# Nanobody notebook: a tryptophan among acids

The target was a ribosomal protein eL8/eL30/eS12/Gadd45 domain-containing protein, and the binder was a nanobody of 113 residues. The site posed a mixed chemical problem. Two large aromatic residues, F54 and W58, offered greasy surface, but the acids E56, D57 and E60 sat close by, and K31 added a positive charge at one side. A binder here had to cover the aromatics without leaving the charged and polar groups poorly matched.

Every outcome and every contact described below was computed by a model; nothing was measured at the bench.

Target sequence: MPGNILFALSLCRKAGALVMGFDSVKDSVGKGKAQLVLCAGDLSEGTRRRVGAFCEDWVEVADLPETQFALAQISKKTTGVFAVTDPELAKLCRKNLAAQAANQKEERPCQ

Starting nanobody: QVQLQESGGGLVQAGGSLRLSCAASGNTSSVKSVGWYRQAPGKEREFVAAILRLGITFYADSVKGRFTISRDNAKNTVYLQMNSLKPEDTAVYYCASRSPSYWGQGTQVTVSS

Computed backbone of the complex, before any changes:
Amino acid sequence: MPGNILFALSLCRKAGALVMGFDSVKDSVGKGKAQLVLCAGDLSEGTRRRVGAFCEDWVEVADLPETQFALAQISKKTTGVFAVTDPELAKLCRKNLAAQAANQKEERPCQ
Amino acid sequence: QVQLQESGGGLVQAGGSLRLSCAASGNTSSVKSVGWYRQAPGKEREFVAAILRLGITFYADSVKGRFTISRDNAKNTVYLQMNSLKPEDTAVYYCASRSPSYWGQGTQVTVSS
Repeated sequence: MPGNILFALSLCRKAGALVMGFDSVKDSVGKGKAQLVLCAGDLSEGTRRRVGAFCEDWVEVADLPETQFALAQISKKTTGVFAVTDPELAKLCRKNLAAQAANQKEERPCQ
Repeated sequence: QVQLQESGGGLVQAGGSLRLSCAASGNTSSVKSVGWYRQAPGKEREFVAAILRLGITFYADSVKGRFTISRDNAKNTVYLQMNSLKPEDTAVYYCASRSPSYWGQGTQVTVSS
């Protein structure tokens, strides 16, 4: 399903390339494995700031429109912080996130 | 634009030490985090270590405890101290930034047994 971030994340999980949870993501970044970090749309400002602090300009962080509840379909637990460790799958996530945003904008009523 | 220039590579016996330097020039205010990668012949480039603006350091598992990354902000230079070198550390070492992406030209490190 092109243009769907949840689909892309499910592929990452099946490939063993999805890290889930704040502490695990921080560890993955600290070992140079994380290629893209993703934050749920309802992540607290404090937690989002902490993610930014250990990524800075070293690892890209993308903010998702999906809530932690919606993302629980993938993680099987409530967590708002994820990392993708495969470079090609990270590209897919970026592509699908961008396409999803374009589709949602196109589907919105004008009136 | 930023230019990154590595130096300090060479030939060393197993168990020895080397210190690599990465000097940054140009618009250095646009580059805050710097890291080291290495590439051995026939292998993909792999992460070695990084130092972020506020001093957080990251290390690959294969070098943790043997390599130390540090920064001298006054000289716009990042150092990689490599101790207890092993033949598997033989590679071309590159310093790099990621956002924006700049790469040095590399410096050869050869560790003989």

Residues are numbered sequentially along each chain, not by an antibody scheme. In the starting model, S33, L52, F58 and R98 of the binder all touched the target's W58, while D61 formed a salt bridge with the target's K31. Each round below was compared with the best design so far.

## Round 1: S33→M, A50→I, A96→T

Grafting S33→M, A50→I and A96→T together onto the starting design was predicted to loosen its grip on the target by a large margin, so the start was kept. S33, in CDR1, had hydrogen-bonded to the target's D57 through both backbone and side chain, and had touched W58. A50, in CDR2, also lay against W58, with A96 of CDR3 at its edge. The model could not place the triple mutant reliably. Three larger side chains may have crowded the tryptophan, but the round cannot say which mattered most.

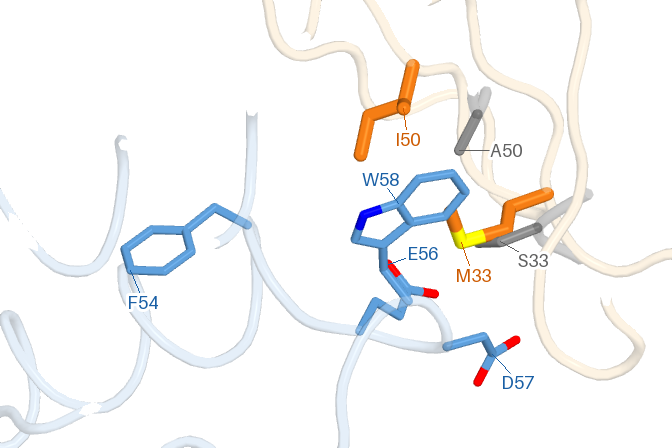
Close-up of S33→M and A50→I near target residues F54, E56, D57 and W58, with the old side chains gray, the new ones orange and the target's residues blue. Only one of the repeated predictions is pictured each time, with dashes for its possible hydrogen bonds; the discussion ignores those that don't recur across predictions.

## Round 2: S33→A

On the matter of S33→A, binding was predicted to suffer badly, and the mutation was dropped. Alanine is close to serine in size but has no hydroxyl, so it could not make the side-chain hydrogen bond to the target's D57. That lost polarity is the likely reason, though the model gave no dependable placement from which to check the other contacts.

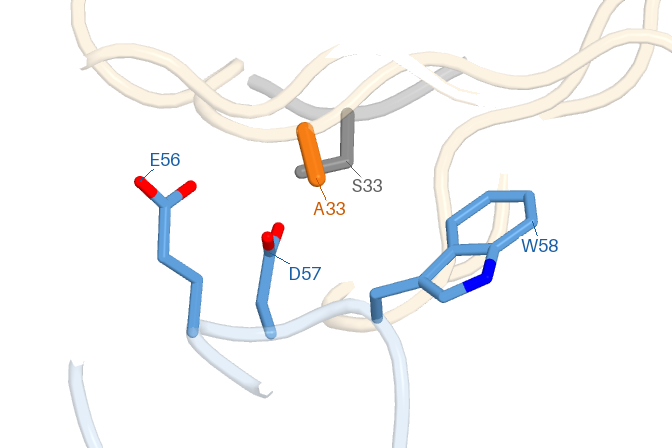
Close-up of S33→A near target residues E56, D57 and W58.

## Round 3: S33→D

S33→D was likely a serious setback by the model's reckoning, and serine stayed. The mutation put a negative charge where S33 had met the target's D57, with E56 also near. Repulsion between like charges probably hurt, although again no trustworthy pose emerged to show it.

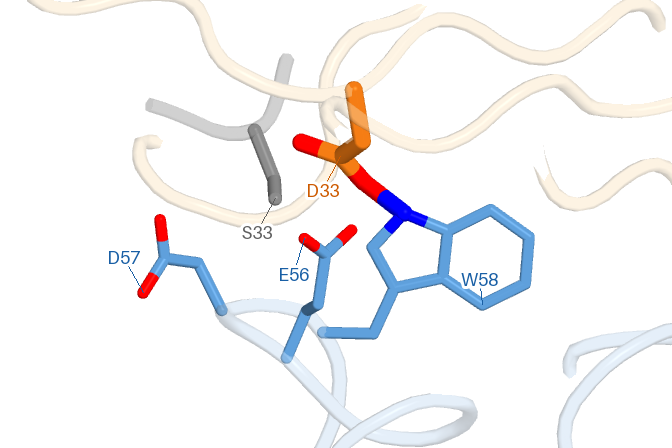
Close-up of S33→D near target residues E56, D57 and W58.

## Round 4: Y59→F

Grafting Y59→F onto the best design so far was predicted to leave its grip on the target about the same, and Y59 was retained. This CDR2 residue met the target's G30 through a hydrogen bond between the two backbones. Phenylalanine kept that bond. The tyrosine hydroxyl had made no listed contact with the target, which fits the small effect of removing it.

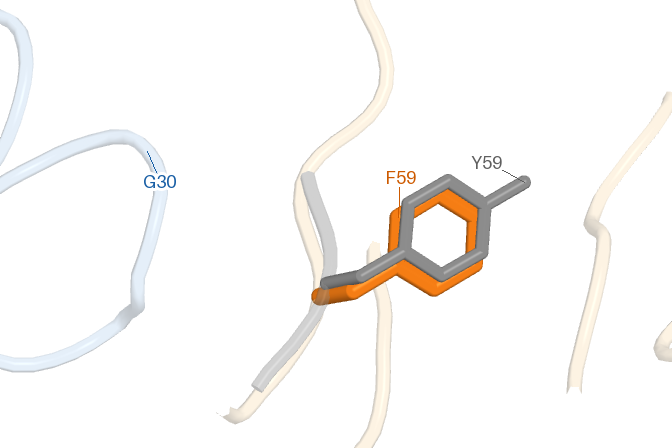
Close-up of Y59→F near target residue G30.

## Round 5: R98→M

On the matter of R98→M, predicted binding suffered, and the mutation was not carried forward. The side chain of R98, in CDR3, had hydrogen-bonded to the backbone of the target's W58 and lain against that residue. Methionine is long enough to touch a tryptophan but cannot form arginine's hydrogen bonds, a plausible cause of the loss. The mutant's own position remained uncertain.

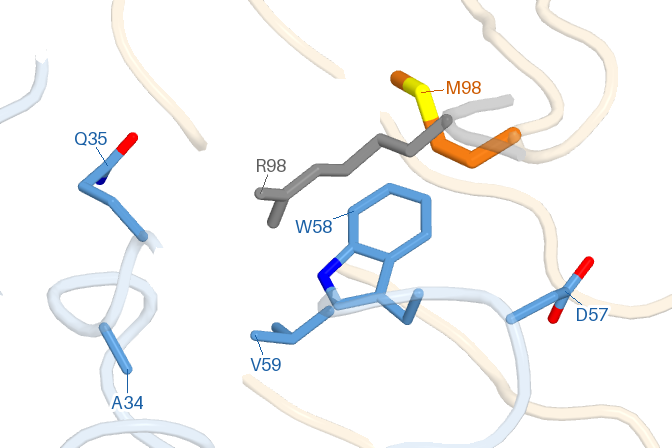
Close-up of R98→M near target residues A34, Q35, D57, W58 and V59.

## Round 6: F58→S

F58→S was likely a severe setback, according to the model, and phenylalanine stayed. F58, in CDR2, had covered the target's V29, G30 and W58. Serine is small and polar, so it probably could not fill that greasy space, and the model found no arrangement it could trust.

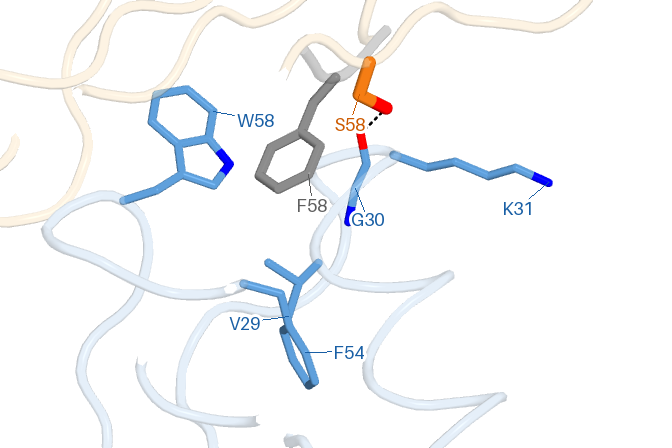
Close-up of F58→S near target residues V29, G30, K31, F54 and W58.

## Round 7: G35→T

Grafting G35→T onto the best design so far was predicted to loosen its grip on the target greatly, so the glycine was kept. G35, at the end of CDR1, only grazed the target's W58. Threonine added a branched side chain where there had been none, and its bulk may have disturbed the packing nearby. With no reliable pose, that remains a guess.

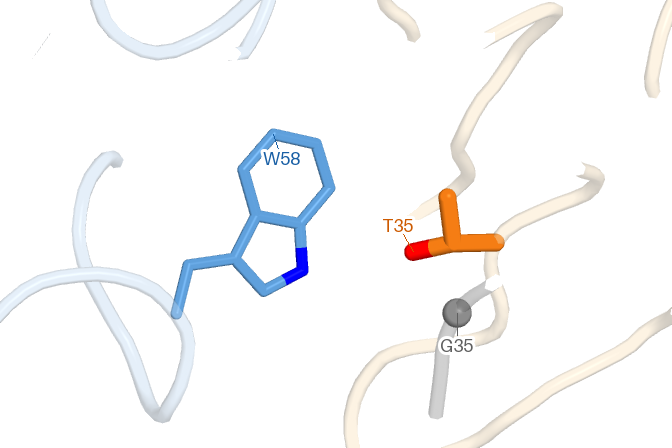
Close-up of G35→T near target residue W58.

## Round 8: S99→L

On the matter of S99→L, predicted binding improved, and L99 entered the best design so far. In CDR3, S99 had paired backbone to backbone with the target's D57 and touched the same residue. Leucine kept the backbone bond and reached further, to V59 and E60. The extra nonpolar surface, especially against V59, probably helped.

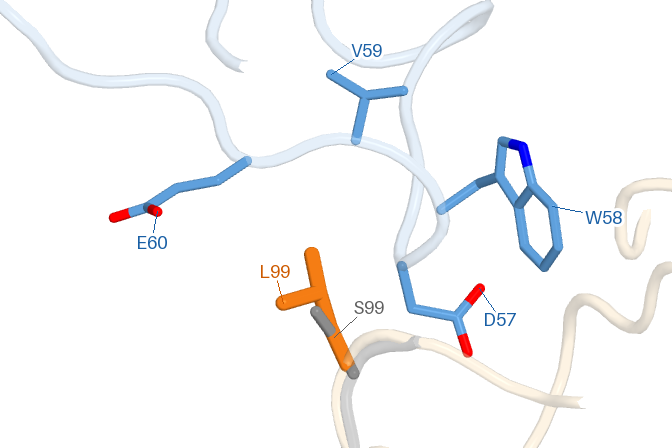
Close-up of S99→L near target residues D57, W58, V59 and E60.

## Round 9: L54→H

L54→H, made on the L99 design, was likely an improvement in the model's ranking and was carried forward. The CDR2 leucine had merely brushed the target's E56. Histidine hydrogen-bonded to that acid through both side chain and backbone, and lay against it. Nearby, S33 gave up a hydrogen bond to E56 but gained contact with D57, while L99 now touched W58. A polar side chain facing an acid seems the better match.

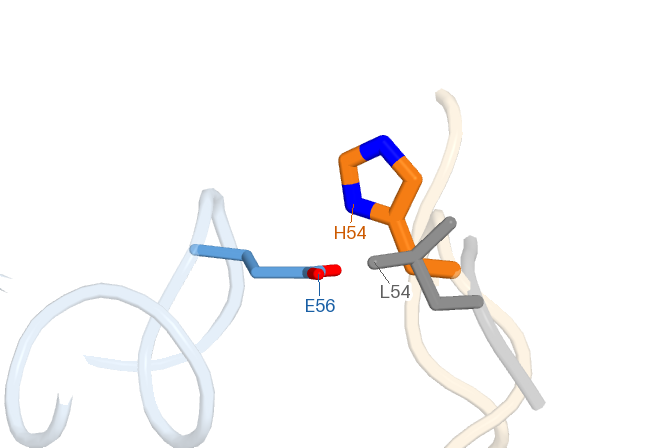
Close-up of L54→H near target residue E56.

## Round 10: S33→N, H54→K, R98→V

Grafting S33→N, H54→K and R98→V onto the best design so far was predicted to loosen its grip on the target severely, and none was kept. The group replaced S33, with its bonds to the target's D57; H54, with its bonds to E56; and R98, with its bond to the backbone of W58. Valine cannot make that last bond, which may have contributed. Lysine could in principle suit an acid, but the combination hides its separate effect, and the pose was unreliable.

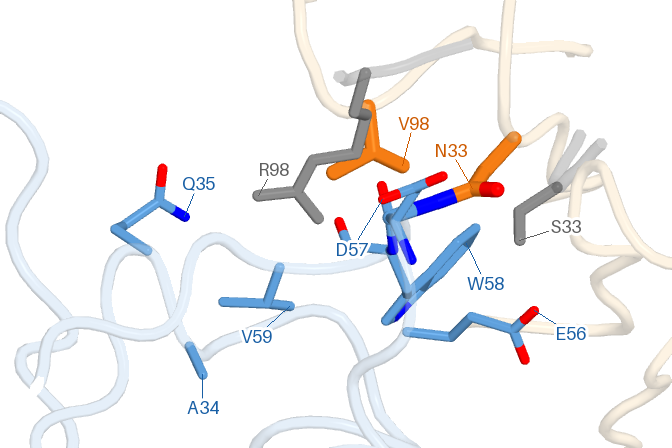
Close-up of S33→N and R98→V near target residues A34, Q35, E56, D57, W58 and V59.

## Round 11: F58→L

On the matter of F58→L, predicted binding suffered heavily, and F58 remained. By this stage F58 was touching the target's V29, G30, F54 and W58. Leucine held on to G30 and W58 only, and S33 lost its packing against D57. Leucine is greasy too, so the smaller, non-aromatic side chain was probably what fell short.

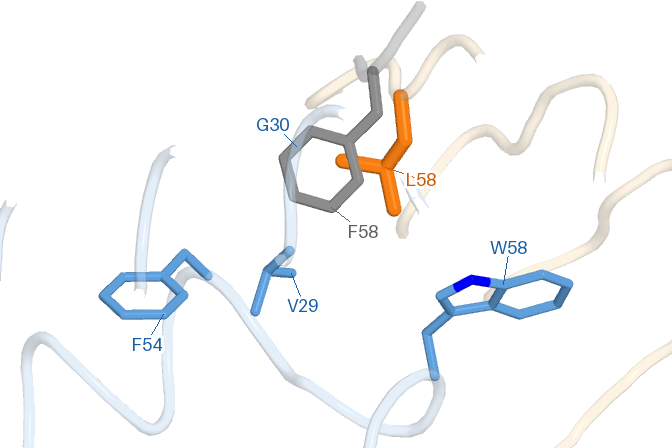
Close-up of F58→L near target residues V29, G30, F54 and W58.

## Round 12: S33→T

S33→T was likely a setback, the model indicated, and serine was retained. Threonine preserved both hydrogen bonds to the target's D57 and added one to E56. It lost packing against D57, however, while L52 came away from W58 and H54 lost its backbone bond to E56. Threonine's extra methyl group may have been too bulky for a snug fit.

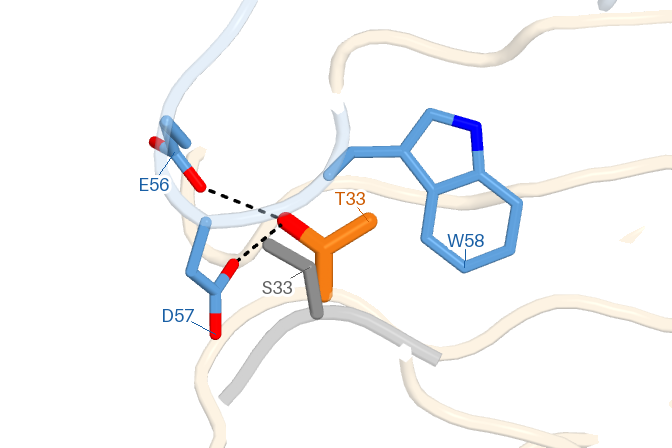
Close-up of S33→T near target residues E56, D57 and W58.

## Round 13: V34→F, A50→R, H54→F

Grafting V34→F, A50→R and H54→F onto the best design so far was predicted to loosen its grip on the target substantially, so all three were dropped. R50 gained hydrogen bonds to the backbone of the target's F54 and C55, and still touched W58. F34, in CDR1, only skirted W58, as V34 had. F54 of the binder had no lasting contact, whereas H54 had bonded to the target's E56. Losing that polar match may have mattered, but the mutations were not separated.

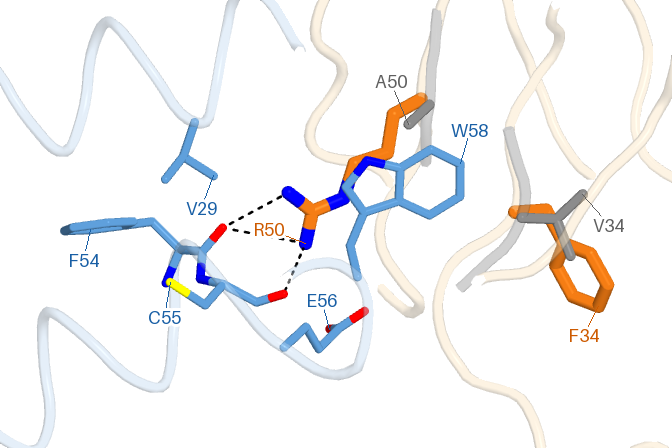
Close-up of A50→R and V34→F near target residues V29, F54, C55, E56 and W58.

## Round 14: I56→L

On the matter of I56→L, predicted binding was essentially unaffected, and I56 stayed for the time being. This CDR2 residue had lain at the margin of the target's A53 and F54. Leucine made fuller contact with F54. The two side chains are equally greasy and alike in size, which fits the near-tie.

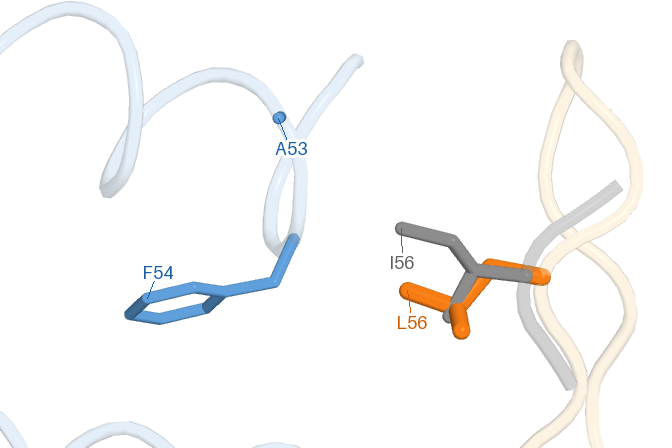
Close-up of I56→L near target residues A53 and F54.

## Round 15: K32→Y, V34→F, I56→L

K32→Y, V34→F and I56→L together were likely an improvement by the model's estimate, and all three joined the best design so far. Y32, in CDR1, kept the backbone hydrogen bond that K32 had made to the target's D57. F34 still only skimmed W58, and L56 again rested on F54. I56→L alone had made little difference, so the gain probably needed one or both of the other mutations. The contacts do not show which.

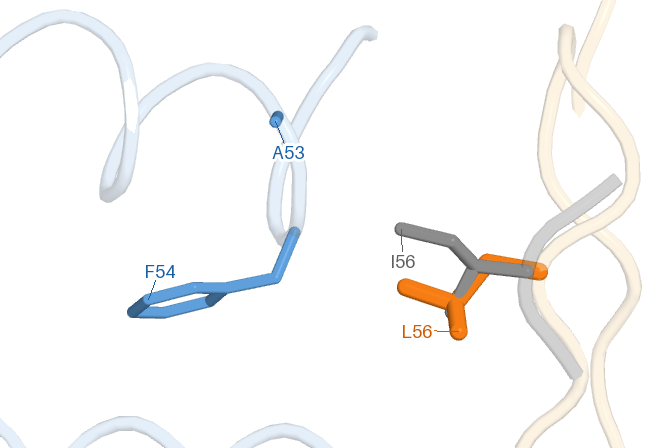
Close-up of I56→L, from the triple mutant, near target residues A53 and F54.

## Round 16: R98→Y

Grafting R98→Y onto the best design so far was predicted to loosen its grip on the target dramatically, and the arginine stayed. R98 was still hydrogen-bonded to the backbone of the target's W58 and packed on that residue. Tyrosine offers an aromatic ring but not arginine's positive charge or long, flexible reach. That may be why it was a poor substitute, though its pose was not dependable.

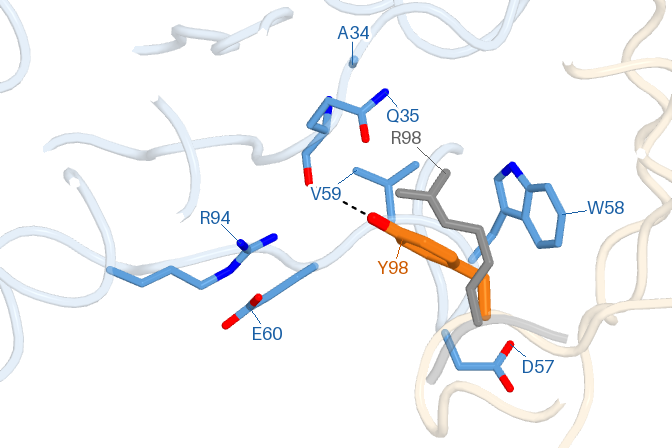
Close-up of R98→Y near target residues A34, Q35, D57, W58, V59, E60 and R94.

## Round 17: V31→R, S33→N, R98→D

On the matter of V31→R, S33→N and R98→D, predicted binding suffered gravely, and the group was rejected. V31, in CDR1, had barely reached the target's D57, while S33 and R98 held their established bonds to D57 and W58. R98→D swapped a positive charge for a negative one near the target's acids, a likely source of repulsion. With no settled pose, the shares of the three could not be divided.

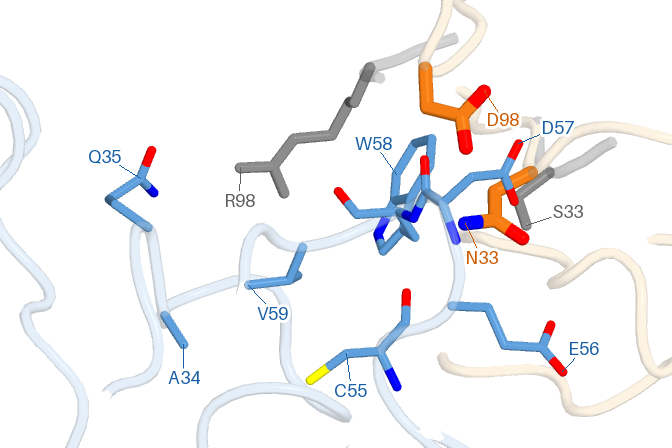
Close-up of R98→D and S33→N, laid onto the earlier design's pose, near target residues A34, Q35, C55, E56, D57, W58 and V59.

## Round 18: S33→T

S33→T, now tried on the design carrying Y32, F34 and L56, was likely a setback once more, and S33 was kept. Threonine held its bonds to the target's D57, gained one to E56 and still packed on D57 and W58. The visible cost was at L52, which lost contact with C55 and W58. Added bulk at position 33 again seems the likeliest explanation.

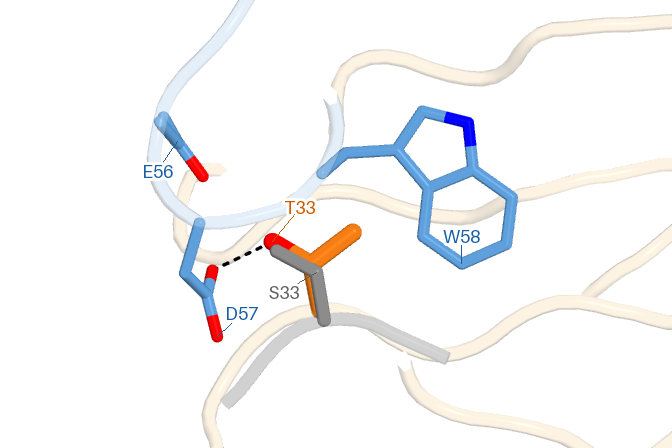
Close-up of S33→T near target residues E56, D57 and W58.

## Round 19: L52→F

Grafting L52→F onto the best design so far was predicted to loosen its grip on the target markedly, and leucine stayed. F52, in CDR2, touched the same target residues as L52: F54, C55, E56 and W58. The damage appeared around it. H54 lost its side-chain bond to E56, F58 lost W58, and S33 lost its packing on D57 while gaining a bond to E56. The larger ring probably displaced its neighbors.

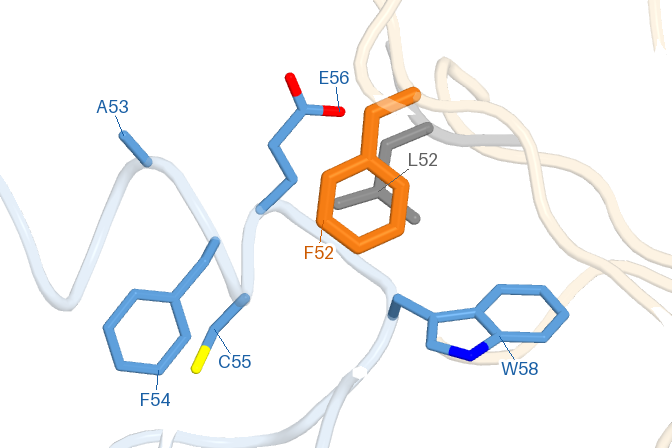
Close-up of L52→F near target residues A53, F54, C55, E56 and W58.

## The best design overall

The design from round 15 was never overtaken. It carries K32→Y, V34→F, L54→H, I56→L and S99→L, and was predicted to bind far better than the start.

Final nanobody: QVQLQESGGGLVQAGGSLRLSCAASGNTSSVYSFGWYRQAPGKEREFVAAILRHGLTFYADSVKGRFTISRDNAKNTVYLQMNSLKPEDTAVYYCASRLPSYWGQGTQVTVSS

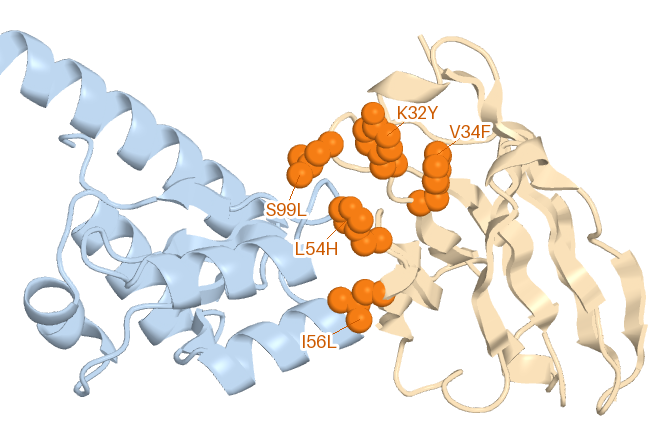
The whole final complex, with the target pale blue, the binder pale orange and the side chains that differ from the start shown as orange spheres.

## What this target wants from a binder

The predictions favor a binder that surrounds the target's W58 and answers the neighboring acids with neutral polar groups. Position 33 wants serine, small and carrying a hydroxyl: alanine, aspartate and threonine each did worse alone, and methionine and asparagine failed only in company. Position 98 wants arginine, whose side chain bonds to the backbone of W58. Methionine and tyrosine both fell short, while valine and aspartate were tested only within groups.

For greasy contact, position 58 favors phenylalanine over leucine or serine, but position 52 favors leucine over phenylalanine, so more aromatic surface is not always better. Position 99 gained from leucine, which reaches V59 and E60. Position 54 gained from histidine facing E56; lysine and phenylalanine there appeared only in losing combinations, so neither is ruled out.

Positions 56 and 59 tolerated close substitutes. Y32 and F34 came with a gain, but their separate worth is unknown. The predictions advise against added bulk at G35, and perhaps at A50, where larger residues were tried only alongside other mutations. They also advise against a negative charge at position 33, beside D57. Y37, F47, R53 and D61 kept their contacts but were never varied, so their importance is still an open question.